Engineer: What surface of the target does this binder cover?

Analyst: Mostly a loop near the C-terminus and the helix leading into it. The target is the putative 2-hydroxyacid dehydrogenase C1773.17c from Schizosaccharomyces pombe. Every structure and binding outcome here comes from computation, not measurement.

Engineer: The target sequence is: MKQSRTKRVLAIGELKFATNTLKRLSEKYHFEFIVPDPHDRSKTIEKIHEAASKSTFDACFWLFRNAAISPFTEEMLGPLLPTCKLFVTGAAGYNNVDVDWATRNGVYVANTPNGPTEGTANMNLMLFMCTLRGAREAEQSLRLGKWRQNLSLTDDPYGKRVGIIGMGAIGKSFAQKILPLGCEIVYHNRNRLEAEEEKRLGASFVSFDELLSSSDVISINCPLTPATHDLISTKEFEKMKDGVYIINTARGAIINEDAFIKAIKSGKVARAGLDVFLNEPTPNKFWLECDKVTIQPHCGVYTNFTVAKTEECVLASIETFLDTGIPTNPVNGPFGMNGC

The starting minibinder, 94 residues long, is: SDDTEGENDDAYTDDERFARIQEIALSIYQLIFDYKASGNKGAARLKRRLLRNLRRMDRLAKKIKDPKIKKKGKKLYRYGIAAVARQFQYIADN

Structure prediction before any mutation:
């Protein structure tokens, strides 16, 4: 006799967009939802532990946008074992997940790696335009009742040379978005792109030093690695054009913070647009007070489209795992498929 | 010997074909993880091995007759394609 057991999924957070997919999957699997406490991680842990005491779960996922429930550790998730064999994080990054613990217990961890591309590229475009057009200064002037009294003329994108450091998925998407604005695009990577890709993007490969010395705008789109930590510091700012604009939606630590502040104060950097900071979530007070910098709270991925795509990717990973034993986008494993 | 690794797939049930597809999918992920752990060495060899594994999954999935099992096999194949495409992009970017 075949043992009939409905597989169960614990969801930490609420789905906003993938409700049709959830309805379809709920014909086959049981989903139990926990609403995390937005301010108290211990209360969220209690809810997870209570659910685990009443039922077993085969997989667990979270749609986490609140730092209060991070990190995802054995303390939080341990009672879901040994039946839970998959955790899916609704994010590309998984630094806040104890992957080593999951691996030691033969539990997959899966992420959603392509969710942030368009949201981050669009944030990069917004910061690019706000930086060129002095949007922070102009909005503040109006709110203070000063109209245009102390506003200077600003720059259009047409004819600007934009240097992109890191032509990965986000850098390429940004290049495609600014090409119709009449920008001249140059880039630097460790490896030059294929000629067809350069033609599609309207972009020219240059050396790192040529990028620094010739660009009107420099956009940081490379990952943070030991090689890119403090990639832009005092020497690099000295090589830049006077009055350069800087955009960073990648990671704060790619630019040396003290050197950057000095470059803004001296006028070497005319304006900057930042979605990322060295000491998140508590950035240097200079960034909060400087009217030459447009700032955002690392929220490039905070869009309806990005969240909807993430929800569908999470549910696809859950479905594929429950149907086949293999999640989409695992970051650890493999652990084997023996019917035990 | 294990004939599921050879060219003679006609001797297997649909369940055995699907189990082989699962094994190949795991091998794709193992190859990707091993490549990154090696410090990104051997990109051309990795690309060839990933493509060979995708072709093997496709051949096995086409031989599955039970439509429910075939759907699962094709699903693993499609996600295998996506994983390989992401890995090719990773190689190009690094």
């Amino acid at each position: 006799m075949k043992q009939s057991r409905t597989k169960r999924v614990l969801a930490i957070g609420e789905l906003k967009f993938a409700t049709n997919t959830l309805k379809r999957l709920s014909e086959k699997y049981h989903f139990e939802f926990i609403v995390p406490d937005p301010h108290d991680r211990s209360k969220t842990i209690e809810k997870i532990h209570e659910a685990a005491s009443k039922s077993t779960f085969d997989a667990c996922f979270w749609l986490f946008r609140n730092a209060a429930i991070s990190p995802f550790t054995e303390e939080m998730l341990g009672p879901l074992l040994p039946t839970c064999k998959l955790f899916v994080t609704g994010a590309a990054g998984y630094n806040n997940v104890d992957v080593d613990w999951a691996t030691r217990n033969g539990v997959y961890v899966a992420n959603t790696p392509n969710g942030p591309t368009e949201g981050t590229a669009n944030m990069n475009l917004m910061l690019f335009m706000c930086t060129l057009r002095g949007a922070r200064e102009a909005e503040q002037s109006l709110r203070l009742g000063k109209w245009r009294q102390n506003l200077s003329l600003t720059d259009d994108p047409y004819g600007k040379r934009v240097g992109i450091i890191g032509m990965g998925a986000i850098g390429k998407s940004f290049a495609q978005k600014i090409l119709p604005l009449g920008c001249e695009i140059v880039y630097h990577n460790r490896n030059r792109l294929e000629a067809e890709e350069e033609k599609r993007l309207g972009a020219s490969f240059v050396s790192f030093d040529e990028l620094l010395s010739s660009s009107d705008v420099i956009s940081i789109n490379c990952p943070l690695t030991p090689a890119t930590h403090d990639l832009i510091s005092t020497k690099e700012f000295e090589k830049m054009k006077d009055g350069v604009y800087i955009i960073n939606t990648a990671r704060g630590a790619i630019i040396n913070e003290d050197a950057f502040i000095k470059a803004i104060k001296s006028g070497k950097v005319a304006r900057a647009g930042l979605d990322v900071f060295l000491n998140e979530p508590t950035p240097n007070k200079f960034w909060l007070e400087c009217d030459k910098v447009t700032i955002q709270p690392h929220c490039g991925v905070y869009t309806n489209f990005t969240v909807a795509k993430t929800e569908e990717c999470v549910l696809a990973s859950i479905e594929t795992f429950l149907d086949t034993g293999i999640p989409t986008n695992p970051v650890n494993g493999p652990f084997g498929m023996n019917g035990c | 010997s294990d004939d599921t690794e050879g060219e003679n797939d006609d001797a297997y049930t649909d369940d055995e074909r699907f189990a082989r597809i699962q094994e190949i999918a795991l091998s794709i992920y193992q190859l990707i993880f091993d490549y990154k752990a090696s410090g990104n060495k051997g990109a051309a060899r990795l690309k060839r091995r990933l493509l060979r594994n995708l072709r093997r999954m496709d051949r096995l999935a086409k031989k599955i007759k039970d439509p429910k099992i075939k759907k699962k096999g094709k699903k693993l194949y499609r996600y295998g394609i996506a994983a390989v495409a992401r890995q090719f992009q990773y190689i190009a970017d690094n």

Each design is made from the template, meaning the best design so far, and compared with it. What does K75->L, in binder helix 3, do?

Analyst: It gives a large predicted gain and becomes the template. The lysine forms salt bridges with target E319 and D323 and rests against T320; leucine keeps only the T320 contact. Exposed salt bridges often contribute little because water competes for the charges, so a nonpolar cover for T320 may be worth more.

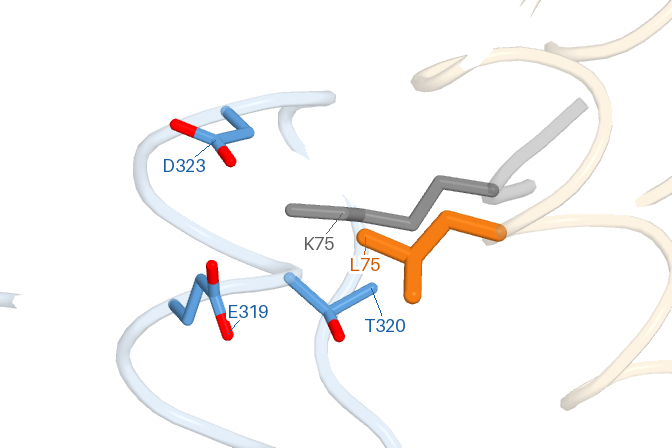
Binder K75->L beside target E319, T320 and D323, with the old side chain gray, the new one orange and target residues blue. These views use one predicted model apiece and draw its polar contacts as dashes; a bond that most other predictions lack is treated as absent in the text.

Engineer: What about K71->R with Y79->H?

Analyst: Predicted binding is improved, and both substitutions carry forward. Binder position 71, previously without a stable partner, gains a salt bridge to target E319, though near the target's positive R24 and K28. Histidine keeps tyrosine's contact with target T328 and adds packing and a hydrogen bond to T320. Either substitution could be responsible.

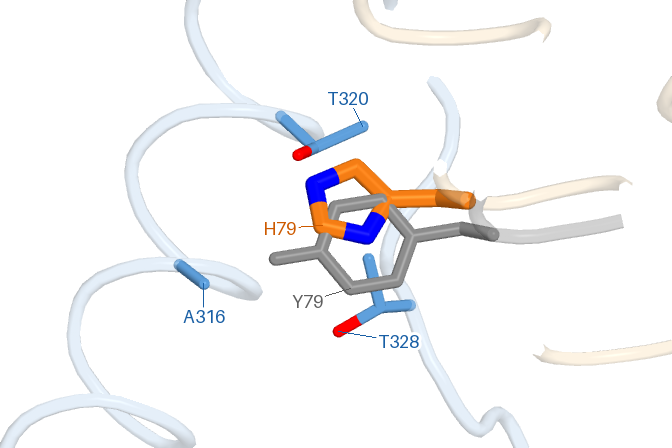
Binder Y79->H with target A316, T320 and T328.

Engineer: And A25->L in helix 1, with K72->R in helix 3?

Analyst: That is a predicted loss, so the template stays. Leucine settles against target I326, which alanine only grazes, and arginine turns a marginal contact into a salt bridge and backbone hydrogen bond with target D323. However, binder L76 loses target I326, so the additions may disturb existing packing.

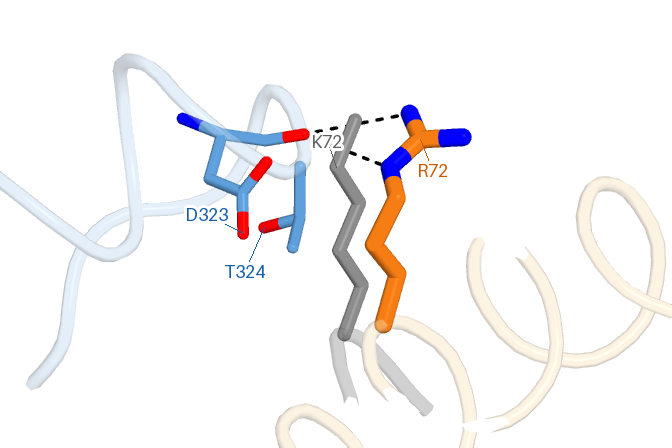
Binder K72->R near target D323 and T324.

Engineer: How do Y29->F and F33->N fare in helix 1?

Analyst: Predicted binding is sharply reduced, and the binder cannot be placed reliably. In the template, Y29 lies against target P330, and F33 covers the target loop from V331 to P334. Losing that ring is a plausible cause, but tyrosine's missing hydroxyl may also matter.

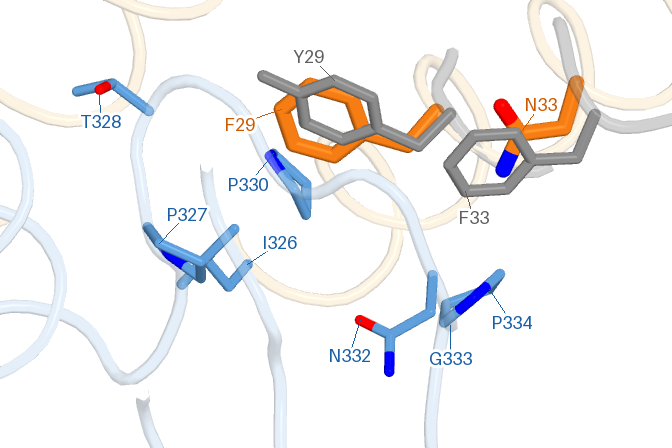
Binder Y29->F and F33->N along the target loop, including P330 and P334.

Engineer: What happens with L26->R and H79->F?

Analyst: Predicted binding is reduced. Arginine retains leucine's contacts with target P334 and M337 but drops I326. Phenylalanine keeps target T328 but loses T320, hydrogen bond included. Binder Q22 and F33 also lose some packing, suggesting a looser fit along the loop.

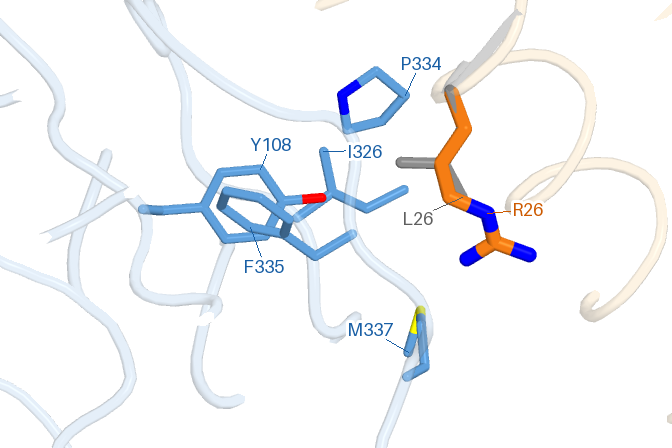
Binder L26->R among target I326, P334 and M337.

Engineer: What about R86->Y and D93->E, farther along helix 3?

Analyst: The pair brings a predicted loss. Tyrosine trades arginine's hydrogen bond to target N329 for packing against P113. Glutamate hydrogen bonds to the backbone of target G168 and A169, in a region aspartate only skims. These contacts do not readily explain the loss.

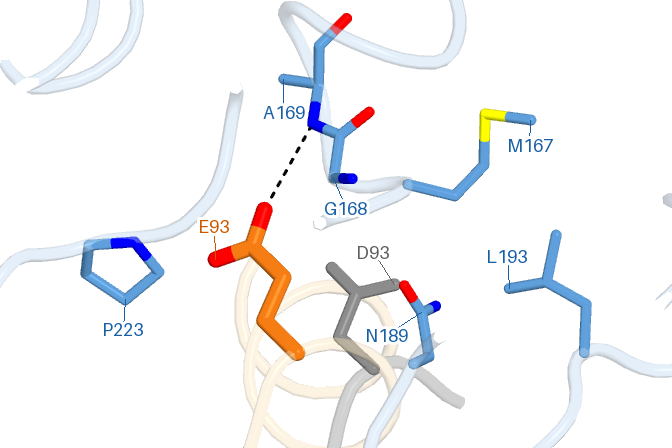
Binder D93->E near target M167, G168 and A169.

Engineer: And H79->Y with I91->S?

Analyst: Predicted binding falls. Tyrosine touches target A316 and T328 but gives up histidine's hydrogen bond to T320. Binder position 91 loses its backbone hydrogen bond to target N191, and the binder shifts. Either change might drive that movement.

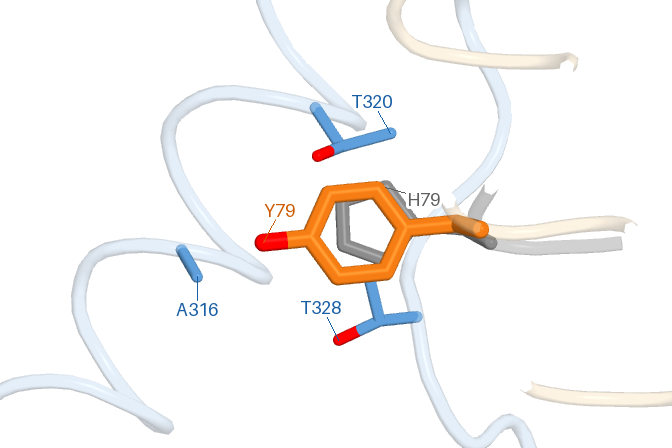
Binder H79->Y with target A316, T320 and T328.

Engineer: How does Q22->K in helix 1 do alongside D93->S?

Analyst: The predicted loss is large. Lysine preserves glutamine's hydrogen bond to the target T324 backbone and its contact with I326, but loses M337. Binder position 93 hardly reaches the target either way. Such modest changes leave the size of the loss unexplained.

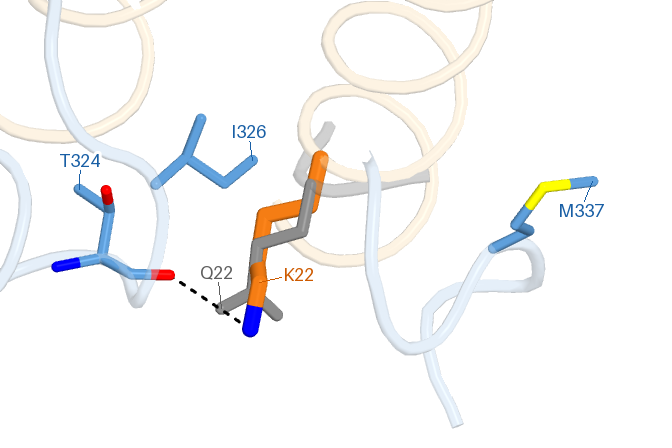
Binder Q22->K with target T324, I326 and M337.

Engineer: Suppose Q22->K comes with L26->Y instead?

Analyst: Predicted binding is again greatly reduced. Tyrosine keeps leucine's target partners, I326, P334 and M337, but lysine now only brushes the surface, without the hydrogen bond to target T324. Lysine may suit this site poorly, or the bulkier ring may displace it.

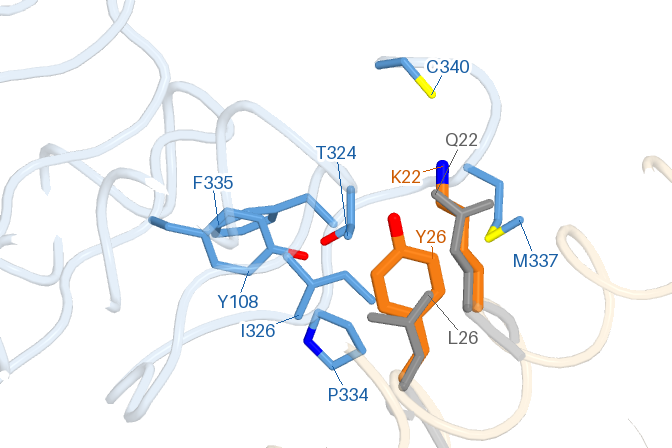
Binder L26->Y and Q22->K near target T324, I326, P334 and M337.

Engineer: What comes of Q30->Y with D93->M?

Analyst: A large predicted loss, with no dependable bound arrangement. The template's Q30 rests on target P334, while D93 is peripheral. A big ring might crowd the loop, though methionine's part cannot be separated.

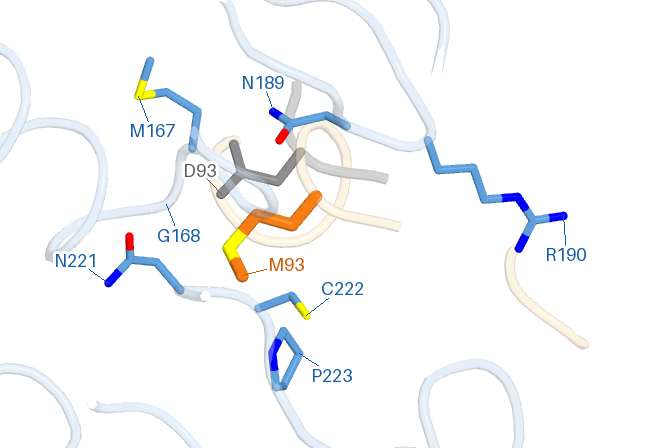
Binder D93->M near target M167, G168, N189 and R190.

Engineer: And F18->D with Q30->N, both in helix 1?

Analyst: Predicted binding drops steeply, and the binder's placement becomes uncertain. In the template, F18 leans on target T324 and Q30 on target P334. Aspartate puts a charge in place of a nonpolar ring, and asparagine shortens the reach, so both contacts could suffer.

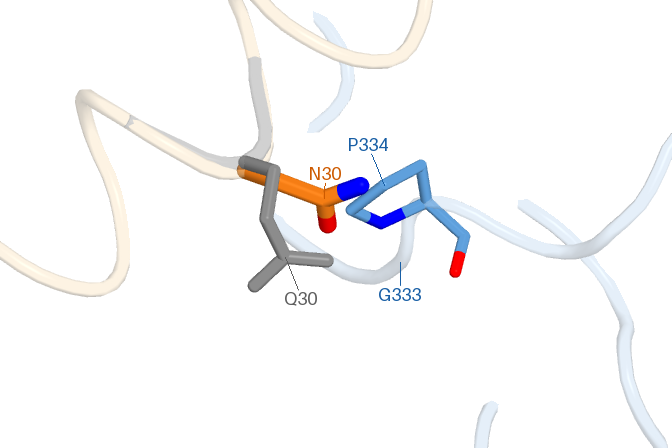
Binder Q30->N, overlaid on the earlier design's pose, with target G333 and P334.

Engineer: What about F33->Q with the loop substitution G39->E?

Analyst: The result is a large predicted loss, without a trustworthy complex. Binder G39 only grazes target R190, whereas F33 spans target V331 to P334. Removing the ring seems the likelier cause, although replacing glycine can also strain a loop.

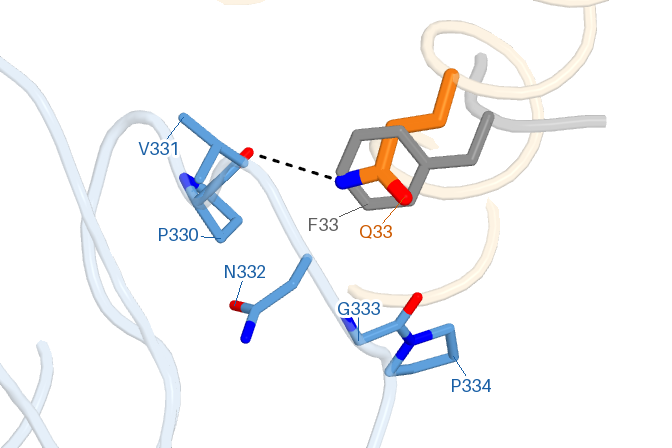
Binder F33->Q beside target P330 through P334.

Engineer: What does D9->V do alone?

Analyst: Predicted binding is essentially unchanged, and the template stays. Neither side chain at this binder loop position holds a lasting contact with the target, which probably explains the indifference.

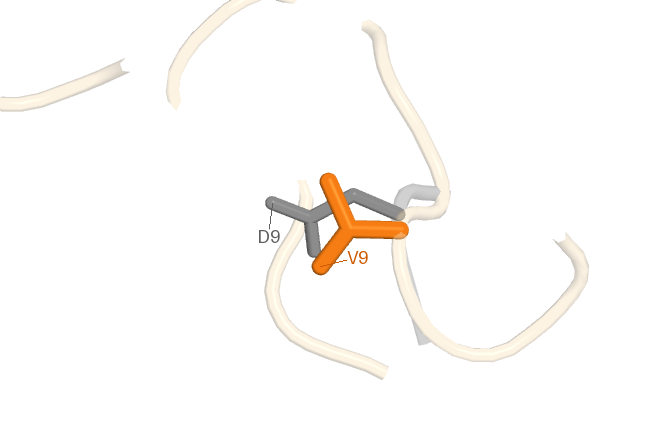
Binder D9->V, with no target residue close enough to draw.

Engineer: How about Q22->K together with F33->T?

Analyst: Predicted binding is much reduced, and no reliable placement emerges. The pair replaces both the glutamine bonded to the target T324 backbone and the ring covering target V331 to P334. Every design containing Q22->K fares far worse, but none tests it alone.

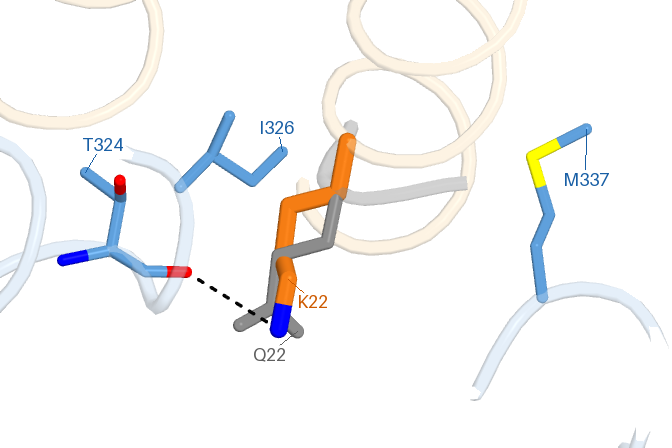
Binder Q22->K beside target T324, I326 and M337.

Engineer: And Q30->M with F33->T?

Analyst: This also gives a large predicted loss, leaving the bound position unresolved. Both original residues touch target P334. Asparagine, glutamine and threonine at binder position 33 all accompany uncertain complexes, suggesting that this proline- and glycine-containing surface favors a broad nonpolar ring.

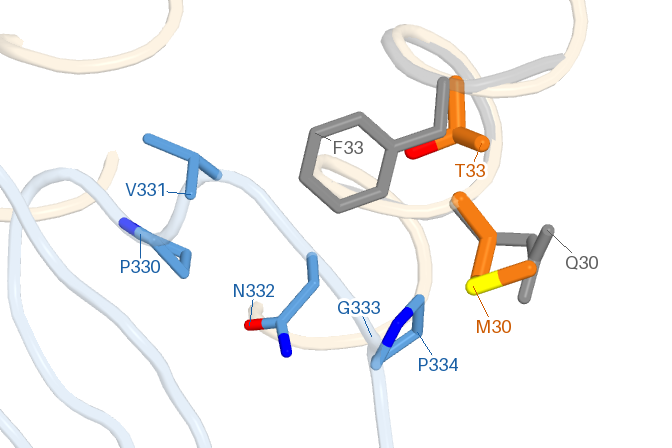
Binder F33->T and Q30->M, overlaid on the earlier design's pose, with target P330 through P334.

Engineer: What do A25->M and H79->V do?

Analyst: They yield a predicted gain, and both enter the template. Methionine packs against target I326, which alanine scarcely reaches. Valine keeps target T328 while giving up T320, and binder Y29 gains a hydrogen bond to the target P327 backbone. Histidine's hydrogen bond therefore looks dispensable here. Flexible methionine may fit more easily than the branched leucine tried earlier, but neither appears alone.

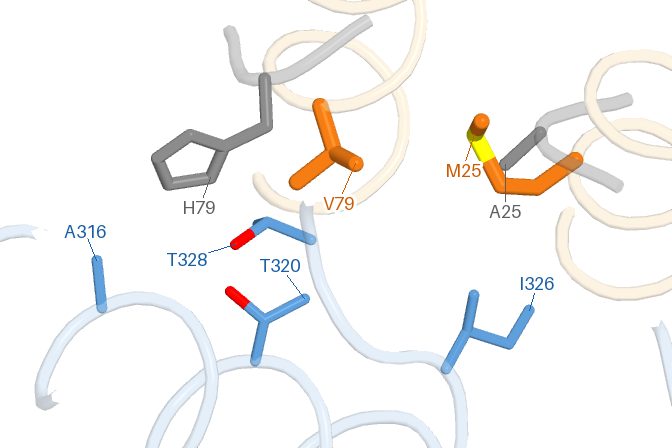
Binder H79->V and A25->M with target A316, T320, I326 and T328.

Engineer: And R86->Q?

Analyst: Predicted binding stays about level, so arginine is kept. In this template, R86 only skims target P113, N114 and N329, and glutamine likewise skims N114 and N329. There seems to be little interaction to lose.

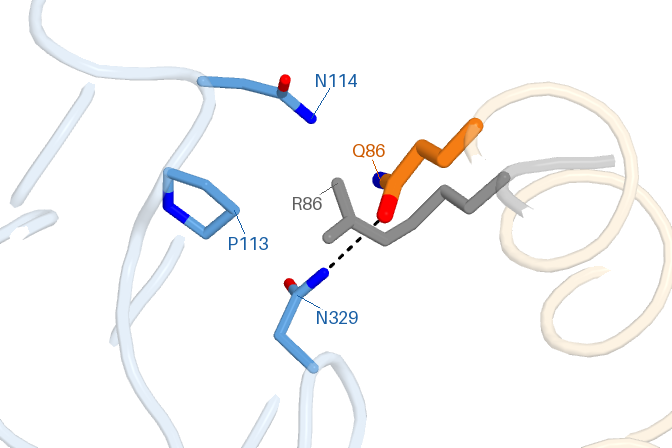
Binder R86->Q near target P113, N114 and N329.

Engineer: Which design ranks highest overall?

Analyst: The one carrying K71->R, K75->L, A25->M and valine in place of the original Y79. Its modelled interface is confident, with a large predicted gain over the start.

Its sequence is: SDDTEGENDDAYTDDERFARIQEIMLSIYQLIFDYKASGNKGAARLKRRLLRNLRRMDRLAKKIKDPKIKRKGKLLYRVGIAAVARQFQYIADN

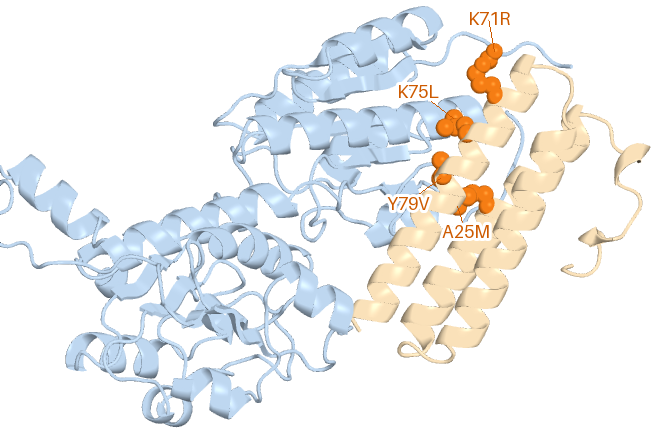
The whole final complex, with the target pale blue, the binder pale orange and side chains that differ from the start as orange spheres.

Engineer: So what does this target want from a binder?

Analyst: The predictions favor a largely nonpolar face with a few hydrogen bonds to the target backbone. On binder helix 1, that means aromatic F18 against target T324, hydrophobic M25 and L26 around target I326, and aromatic Y29 and F33 along target P330 to P334. Neutral Q22 and Y29 of the binder supply the hydrogen bonds, while its Q30 rests on target P334.

On binder helix 3, they favor leucine over lysine at 75, against target T320, the only gain traced to a single substitution. Binder L76 covers target T324 and I326, and designs with valine or histidine at 79 outrank those with larger rings.

With the caution that paired substitutions blur the cause, the predictions disfavor polar replacements for binder F18 or F33, positive charge at 22 or 26, and replacing Q30. They also argue against adding salt bridges or peripheral hydrogen bonds at the expense of packing around target T320, I326 and P334.